# Minibinder design against a Bacillota NUDIX hydrolase

This site on a NUDIX hydrolase from Bacillota poses a mixed chemical problem. Its strands and loops offer backbone groups that need hydrogen-bond partners, while aliphatic and aromatic side chains lie among charged ones. A binder has to cover the nonpolar surface without stranding the polar groups. All structures here are models, and the effects on binding are estimates that no experiment has checked.

Target sequence: MEHKTPKHIVAVAGYLTNEKDEVLLTKVHWRADTWELPGGQVEEGEALDQAVCREIKEETGLTVKPIGITGVYYNTSMHILAVVFKVAYVSGEIKIQSE

Starting binder, 70 residues: QFLLGELSLNLKSDPSDQFAFVKIVKDENGEPVAKIRFLFKNKKGEVEEEDREQPATRKMPGLIEYHKKQ

This is the structural model for those sequences.
Amino acid sequence: MEHKTPKHIVAVAGYLTNEKDEVLLTKVHWRADTWELPGGQVEEGEALDQAVCREIKEETGLTVKPIGITGVYYNTSMHILAVVFKVAYVSGEIKIQSE
Amino acid sequence: QFLLGELSLNLKSDPSDQFAFVKIVKDENGEPVAKIRFLFKNKKGEVEEEDREQPATRKMPGLIEYHKKQ
């Protein structure tokens, strides 16, 4: 007999450093002065490493390659599983949004 | 919300700042300081950087501490 499958939101974030050992952060639009790793929710049917590369491309314009997982976190109140990847720069320039 | 507290920082920033390159270093007293290069687009549409230093907040709990006890 089956049991009910639990449901969790899966999110990813990318830990990207440059040659100066600086970490890239983006601003959380709904919370002033809060800066986080670039990332977002994993879409249905999407591999987690594909999701982190997609989110970084969407948010920053950069193409990156996933290197490995640096941490896994769970928010019990919101049922969010967050997976943080270390990523390496491949190509591109940061796209600053107008207005 | 990701709740990645150890990698989430509260930084004083201007509304136009869109990205930040952050490095945590120690000051002369051994206290953590965030060195930040903020990126924004000026009124001419050019990308500019502004360097700032701010105390790094050590008192924000890490995500690991939250999900252990929740």

Each mutant is compared with the parent sequence, the best design up to that point. Substitutions always refer to the binder.

1. L7F, N10H, D17W and D51E together are predicted to be tolerated, and the parent stays. Binder Phe7 settles against target Tyr15 and Val23, and His10 keeps the hydrogen bond to target Thr34 while adding contact with Asp33. Binder Trp17 only repeats the aspartate's contacts, and position 51 remains off the interface. Binder Leu11 loses its packing on target Trp35, which may offset the gains.

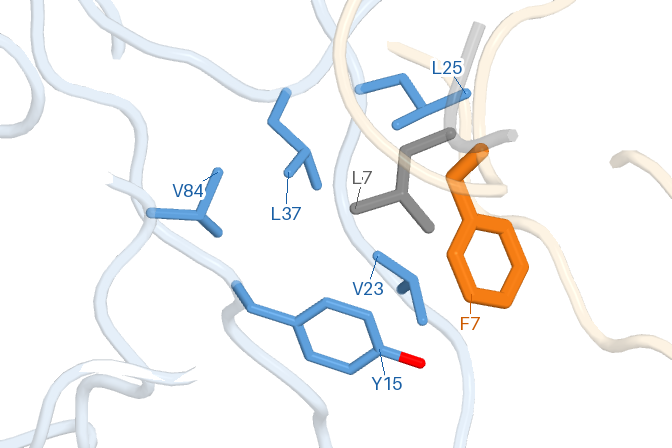
L7F is shown with target Tyr15, Val23, Leu25, Leu37 and Val84, with the old side chain gray, the new one orange and the target's residues blue. The close-ups each come from a single predicted structure, whose polar contacts are dashed; the text goes by what most predictions agree on, which may be fewer bonds.

2. F2Y is expected to give a weaker binder and is dropped. Binder Phe2 lies against target Ala11 and Gly39, whereas the tyrosine only grazes Glu36. The added hydroxyl probably suits that small, largely nonpolar surface poorly.

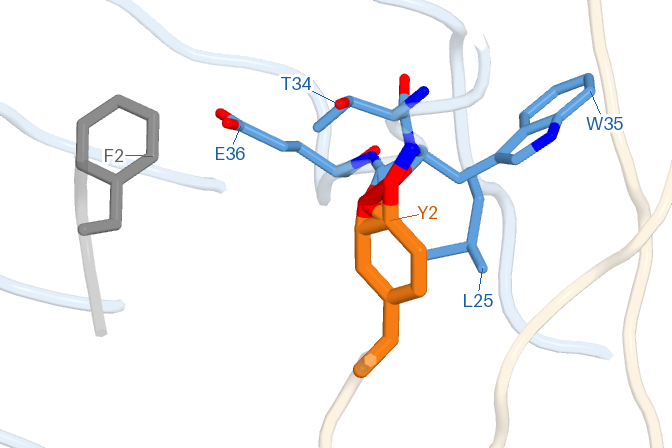
F2Y is shown near target Leu25, Thr34, Trp35 and Glu36, with the old binder laid onto the new pose.

3. With L9F, P32D, F40R and R58K, the modelled interface improves, and this mutant becomes the parent. Like the leucine, binder Phe9 rests on target Leu25 and pairs its backbone with Trp35. The other substituted positions make little or no contact. Binder Gln1 gains a backbone bond to target Gly39, and Glu6 reaches target Tyr73. The larger ring may cover Leu25 better, but no substitution can be credited alone.

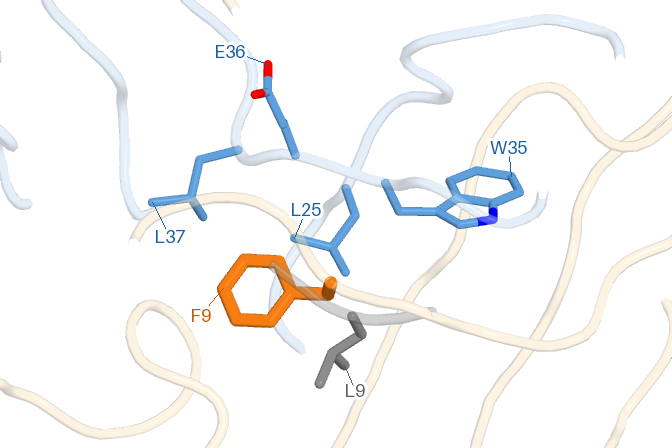
L9F is shown with target Leu25, Trp35, Glu36 and Leu37.

4. S13Q, D14T, F38P and L63N rank far lower and are discarded. Binder Ser13 hydrogen-bonds to target Asp33 and Trp35, Asp14 bonds through its backbone to target Lys27, and Phe38 leans on target Trp35. All of this disappears as the pose shifts, along with position 63's faint contact. Proline may also disrupt the binder's second strand, since it lacks a backbone NH.

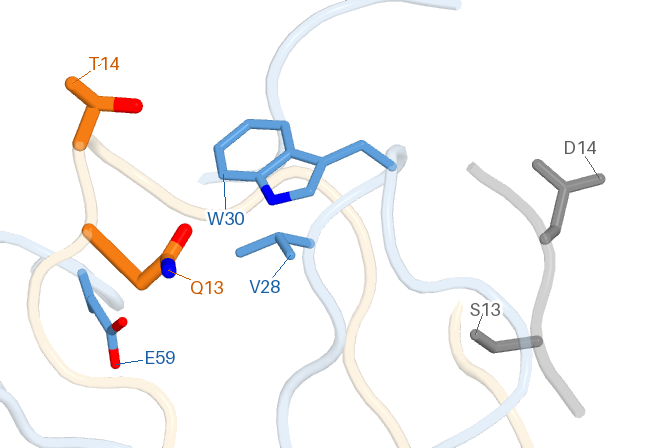
S13Q and D14T are shown near target Val28, Trp30 and Glu59, with the old binder laid onto the new pose.

5. L7H, D14N, A20L and R37I leave the ranking essentially unchanged, so the parent stays. Binder His7 still touches target Tyr73, and Asn14 retains the backbone bond to target Lys27. Binder Leu20 keeps its strand pairing with target Leu25 and adds packing there. Binder Ile37 gives up the salt bridge to target Glu22 but also removes a positive charge near Lys20, so these effects may cancel.

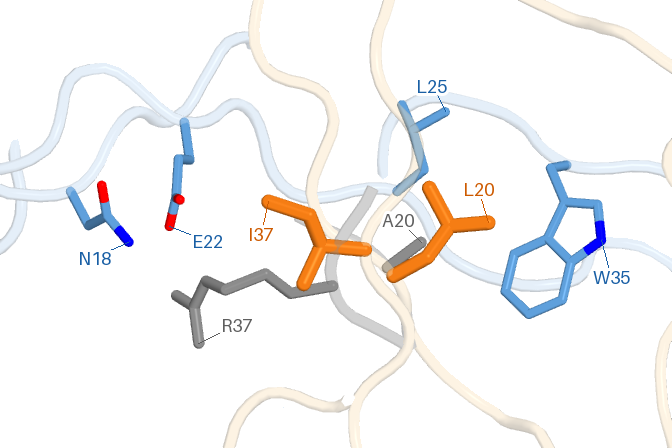
A20L and R37I are shown with target Asn18, Glu22, Leu25 and Trp35.

6. E65A is predicted to be neutral and is not kept. Neither side chain at this position in the binder's helix makes steady contact with the target, which fits the outcome.

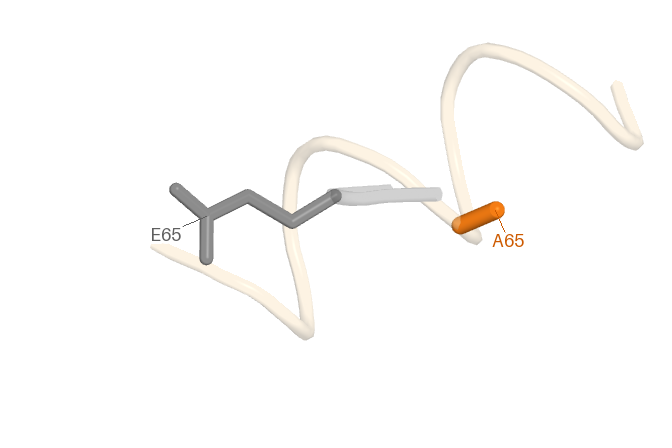
E65A is shown with the old binder laid onto the new pose and no target residue close enough to draw.

7. The combination of Q1E, Q18W, F19Y and G62M is predicted to be severely damaging and is discarded. The pose shifts, and binder Glu1 loses the glutamine's hydrogen bonds. Binder Trp18 leaves target Ile96 and Gln97 for Lys27, His29 and Trp35. Binder Tyr19 keeps most of the phenylalanine's packing and bonds to the target backbone at Glu59 and Lys95, while Met62 reaches target Tyr73 and Val84. These new contacts apparently fail to make up for the rearrangement.

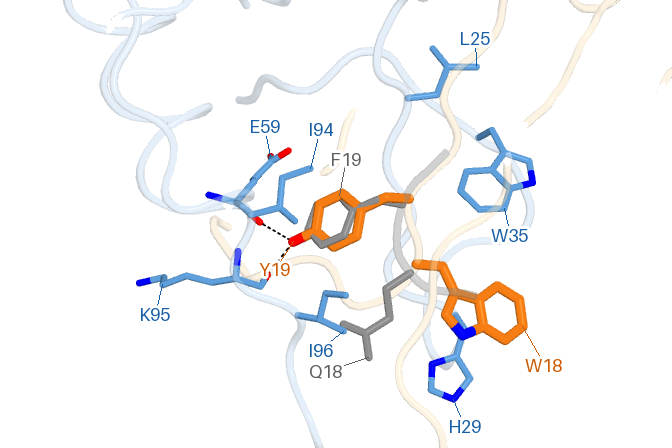
F19Y and Q18W are shown with target Leu25, His29, Trp35, Glu59, Ile94, Lys95 and Ile96.

8. The modelled interface deteriorates with L7K, F9K, R37Y and F38I, and the parent stays. In a shifted pose, binder Lys7 leaves target Tyr73 and Val84, and Lys9 loses both target Leu25 and the backbone pairing with Trp35. Binder Tyr37 forfeits the salt bridge, although Ile38 still touches target Trp35. Placing a charge at position 9, over nonpolar surface, is a plausible contributor.

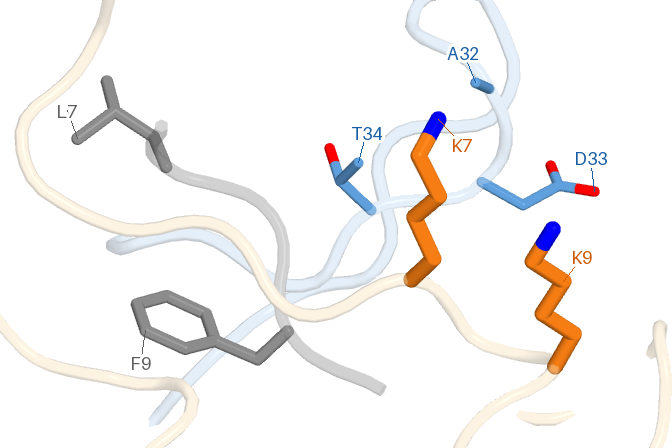
L7K and F9K are shown near target Ala32, Asp33 and Thr34, with the old binder laid onto the new pose.

9. L4I, F19W, K23Y and L39F rank far lower and are dropped. No reliable binding arrangement emerges, so the new contacts cannot be read. In the parent, binder Leu4 touches target Asn75 and Ala82, Lys23 lies against target Glu22, and Phe19 and Leu39 share target Ile94 and Ile96. Enlarging both of the latter side chains could crowd that patch.

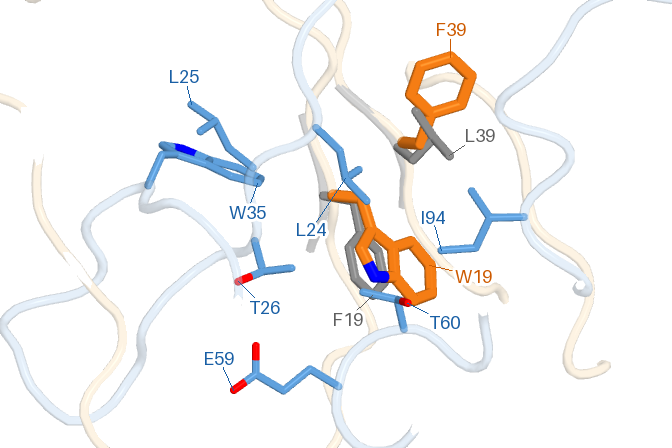
F19W and L39F are shown with target Leu24, Leu25, Thr26, Trp35, Glu59, Thr60 and Ile94.

10. L7E is predicted to be tolerated, without displacing the parent. Binder Leu7 packs against target Tyr73 and Val84, while the glutamate merely brushes Trp35 and Glu36. This packing therefore seems dispensable, perhaps because the loop can turn a charge toward solvent.

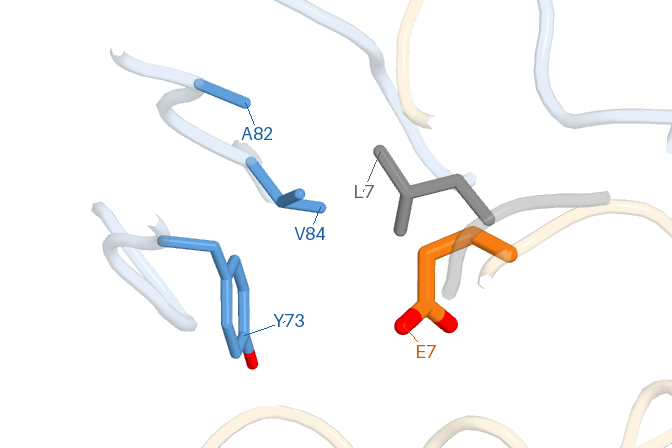
L7E is shown with target Tyr73, Ala82 and Val84.

11. Q1L ranks level with the parent and is not kept. Binder Gln1 hydrogen-bonds to target Thr26, Lys27, Gly39 and Glu59, whereas leucine simply rests on Gly39 and Gly40. Polar contacts at a mobile chain end may be worth little, since water competes for them.

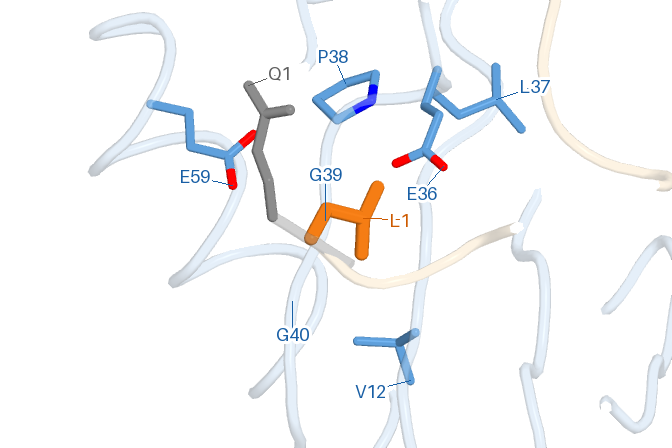
Q1L is shown with target Val12, Glu36, Leu37, Pro38, Gly39, Gly40 and Glu59.

12. P61V is expected to give a stronger binder and is carried forward. Neither residue touches the target steadily. Farther along the helix, however, binder Ile64 gains a backbone hydrogen bond to target Tyr15, and His67 gains hydrogen bonds to target Thr70 and Tyr73. The effect is probably indirect: replacing proline restores a backbone NH and may let the helix sit better.

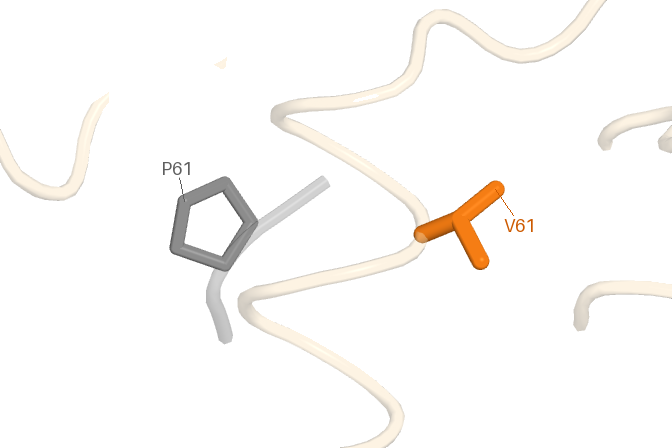
P61V is shown with the old binder laid onto the new pose and no target residue close enough to draw.

13. With L3I, L11K, S13V and R40M, the modelled interface deteriorates sharply, and the parent stays. Binder Lys11 loses the backbone pairing with target Asp33 and the packing on Trp35. Binder Val13 touches target Ala32 and Asp33 but makes none of the serine's hydrogen bonds, and Phe9 loses its backbone bond to target Trp35. Positions 3 and 40 have little contact either way, so the loosened loop is the likelier cause.

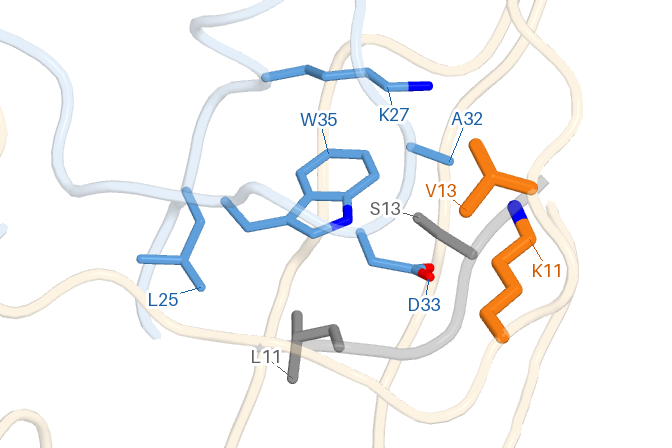
S13V and L11K are shown with target Leu25, Lys27, Ala32, Asp33 and Trp35.

14. F2Y, D17L, F19M and A20L are expected to give a much weaker binder and are discarded. As the pose shifts, binder Tyr2 moves from target Gly40 to Val72, and Leu17 from target Trp35 to Val28 and Glu59. Binder Met19 misses target Leu24 and Ile96, although Leu20 keeps its strand pairing. F2Y already ranks lower alone, and losing the ring at position 19 may compound it.

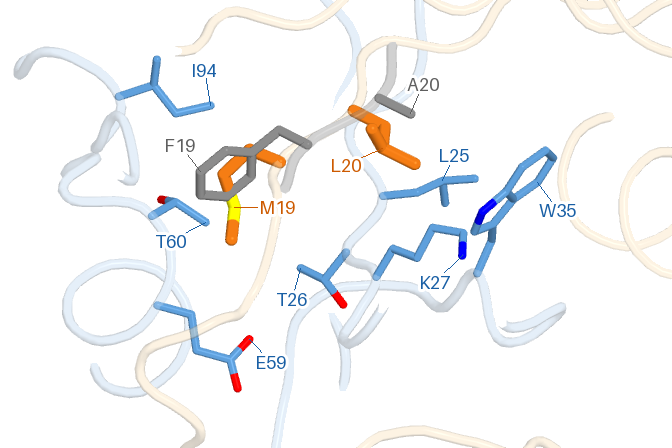
F19M and A20L are shown with target Leu25, Thr26, Lys27, Trp35, Glu59, Thr60 and Ile94.

15. E6L, Q18N, A20I and F38N are predicted to be strongly damaging and are dropped. Binder Leu6 gains contact with target Asn75, and Ile20 keeps its pairing with target Leu25. The shorter binder Asn18 no longer reaches target Ile96 and Gln97, however, and Asn38 leaves target Trp35. Those side-chain losses may matter even though the strand stays paired.

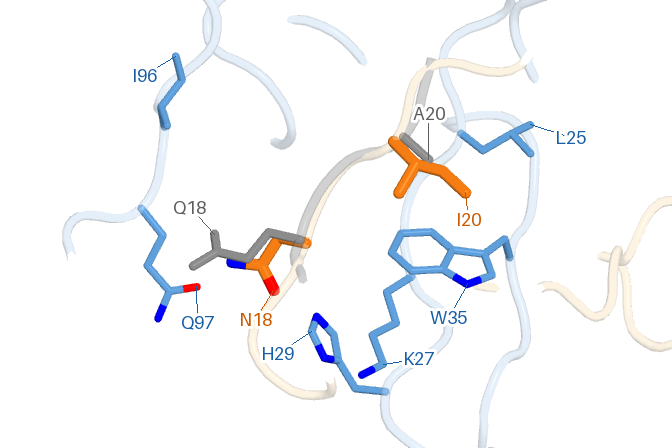
Q18N and A20I are shown with target Leu25, Lys27, His29, Trp35, Ile96 and Gln97.

16. F9N, L11K, F21L and K23L rank far below the parent, which stays. The pose shifts, and binder Asn9 and Lys11 lose their hold on target Leu25, Asp33 and Trp35. Binder Leu21 falls short of target Ile94, and Leu23 cannot make the lysine's hydrogen bond to the backbone of target Lys20. Weakening the loop and strand together probably explains the decline.

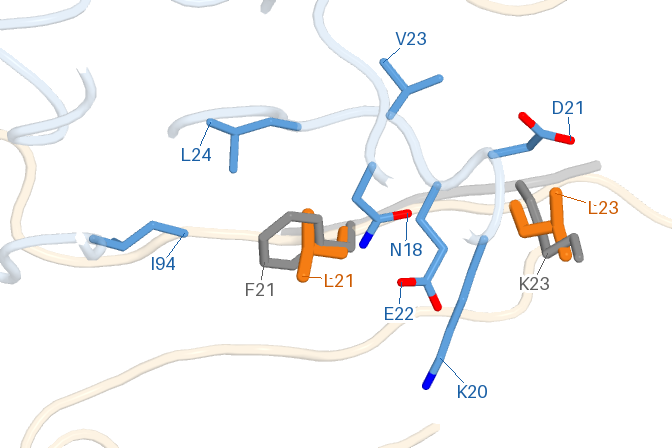
F21L and K23L are shown with target Asn18, Lys20, Asp21, Glu22, Val23, Leu24 and Ile94.

17. H67N is predicted to make no appreciable difference and is not kept. Binder Asn67 retains the packing on target Tyr15 and the hydrogen bond to Thr70, but loses the histidine's contacts with Tyr73 and Val84. A smaller polar side chain appears sufficient here.

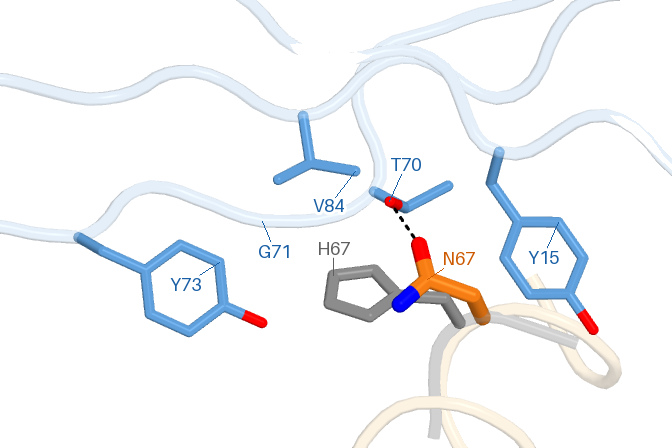
H67N is shown with target Tyr15, Thr70, Gly71, Tyr73 and Val84.

The best design overall is mutant 12, which carries L9F, P32D, F40R, R58K and P61V. It ranks far higher than the starting binder, and its interface is predicted with confidence.

Final sequence: QFLLGELSFNLKSDPSDQFAFVKIVKDENGEDVAKIRFLRKNKKGEVEEEDREQPATKKMVGLIEYHKKQ

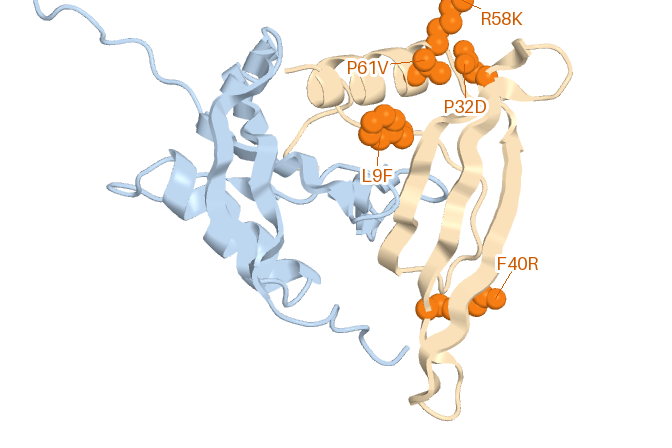
The final complex shows the target in pale blue, the binder in pale orange and the side chains that differ from the start as orange spheres.

The predictions favor a binder strand, residues 18 to 22, paired with target Val23, Leu25 and Lys27. Along it, they favor a glutamine at 18 long enough to reach target Gln97, and phenylalanines at 19 and 21 covering target Leu24 and Ile94. They also favor enclosing target Trp35 and its neighbors with nonpolar side chains at binder positions 9, 11 and 38 and a small hydrogen-bonding serine at 13. Most of these preferences are inferred from combined substitutions. Single substitutions support phenylalanine over tyrosine at binder position 2 and valine over proline at 61, while positions 1, 7, 65 and 67 allow some variation. The models argue against polar or charged replacements at binder positions 9 and 11, losing the nonpolar side chain at 38, and adding contacts at the expense of the established pose.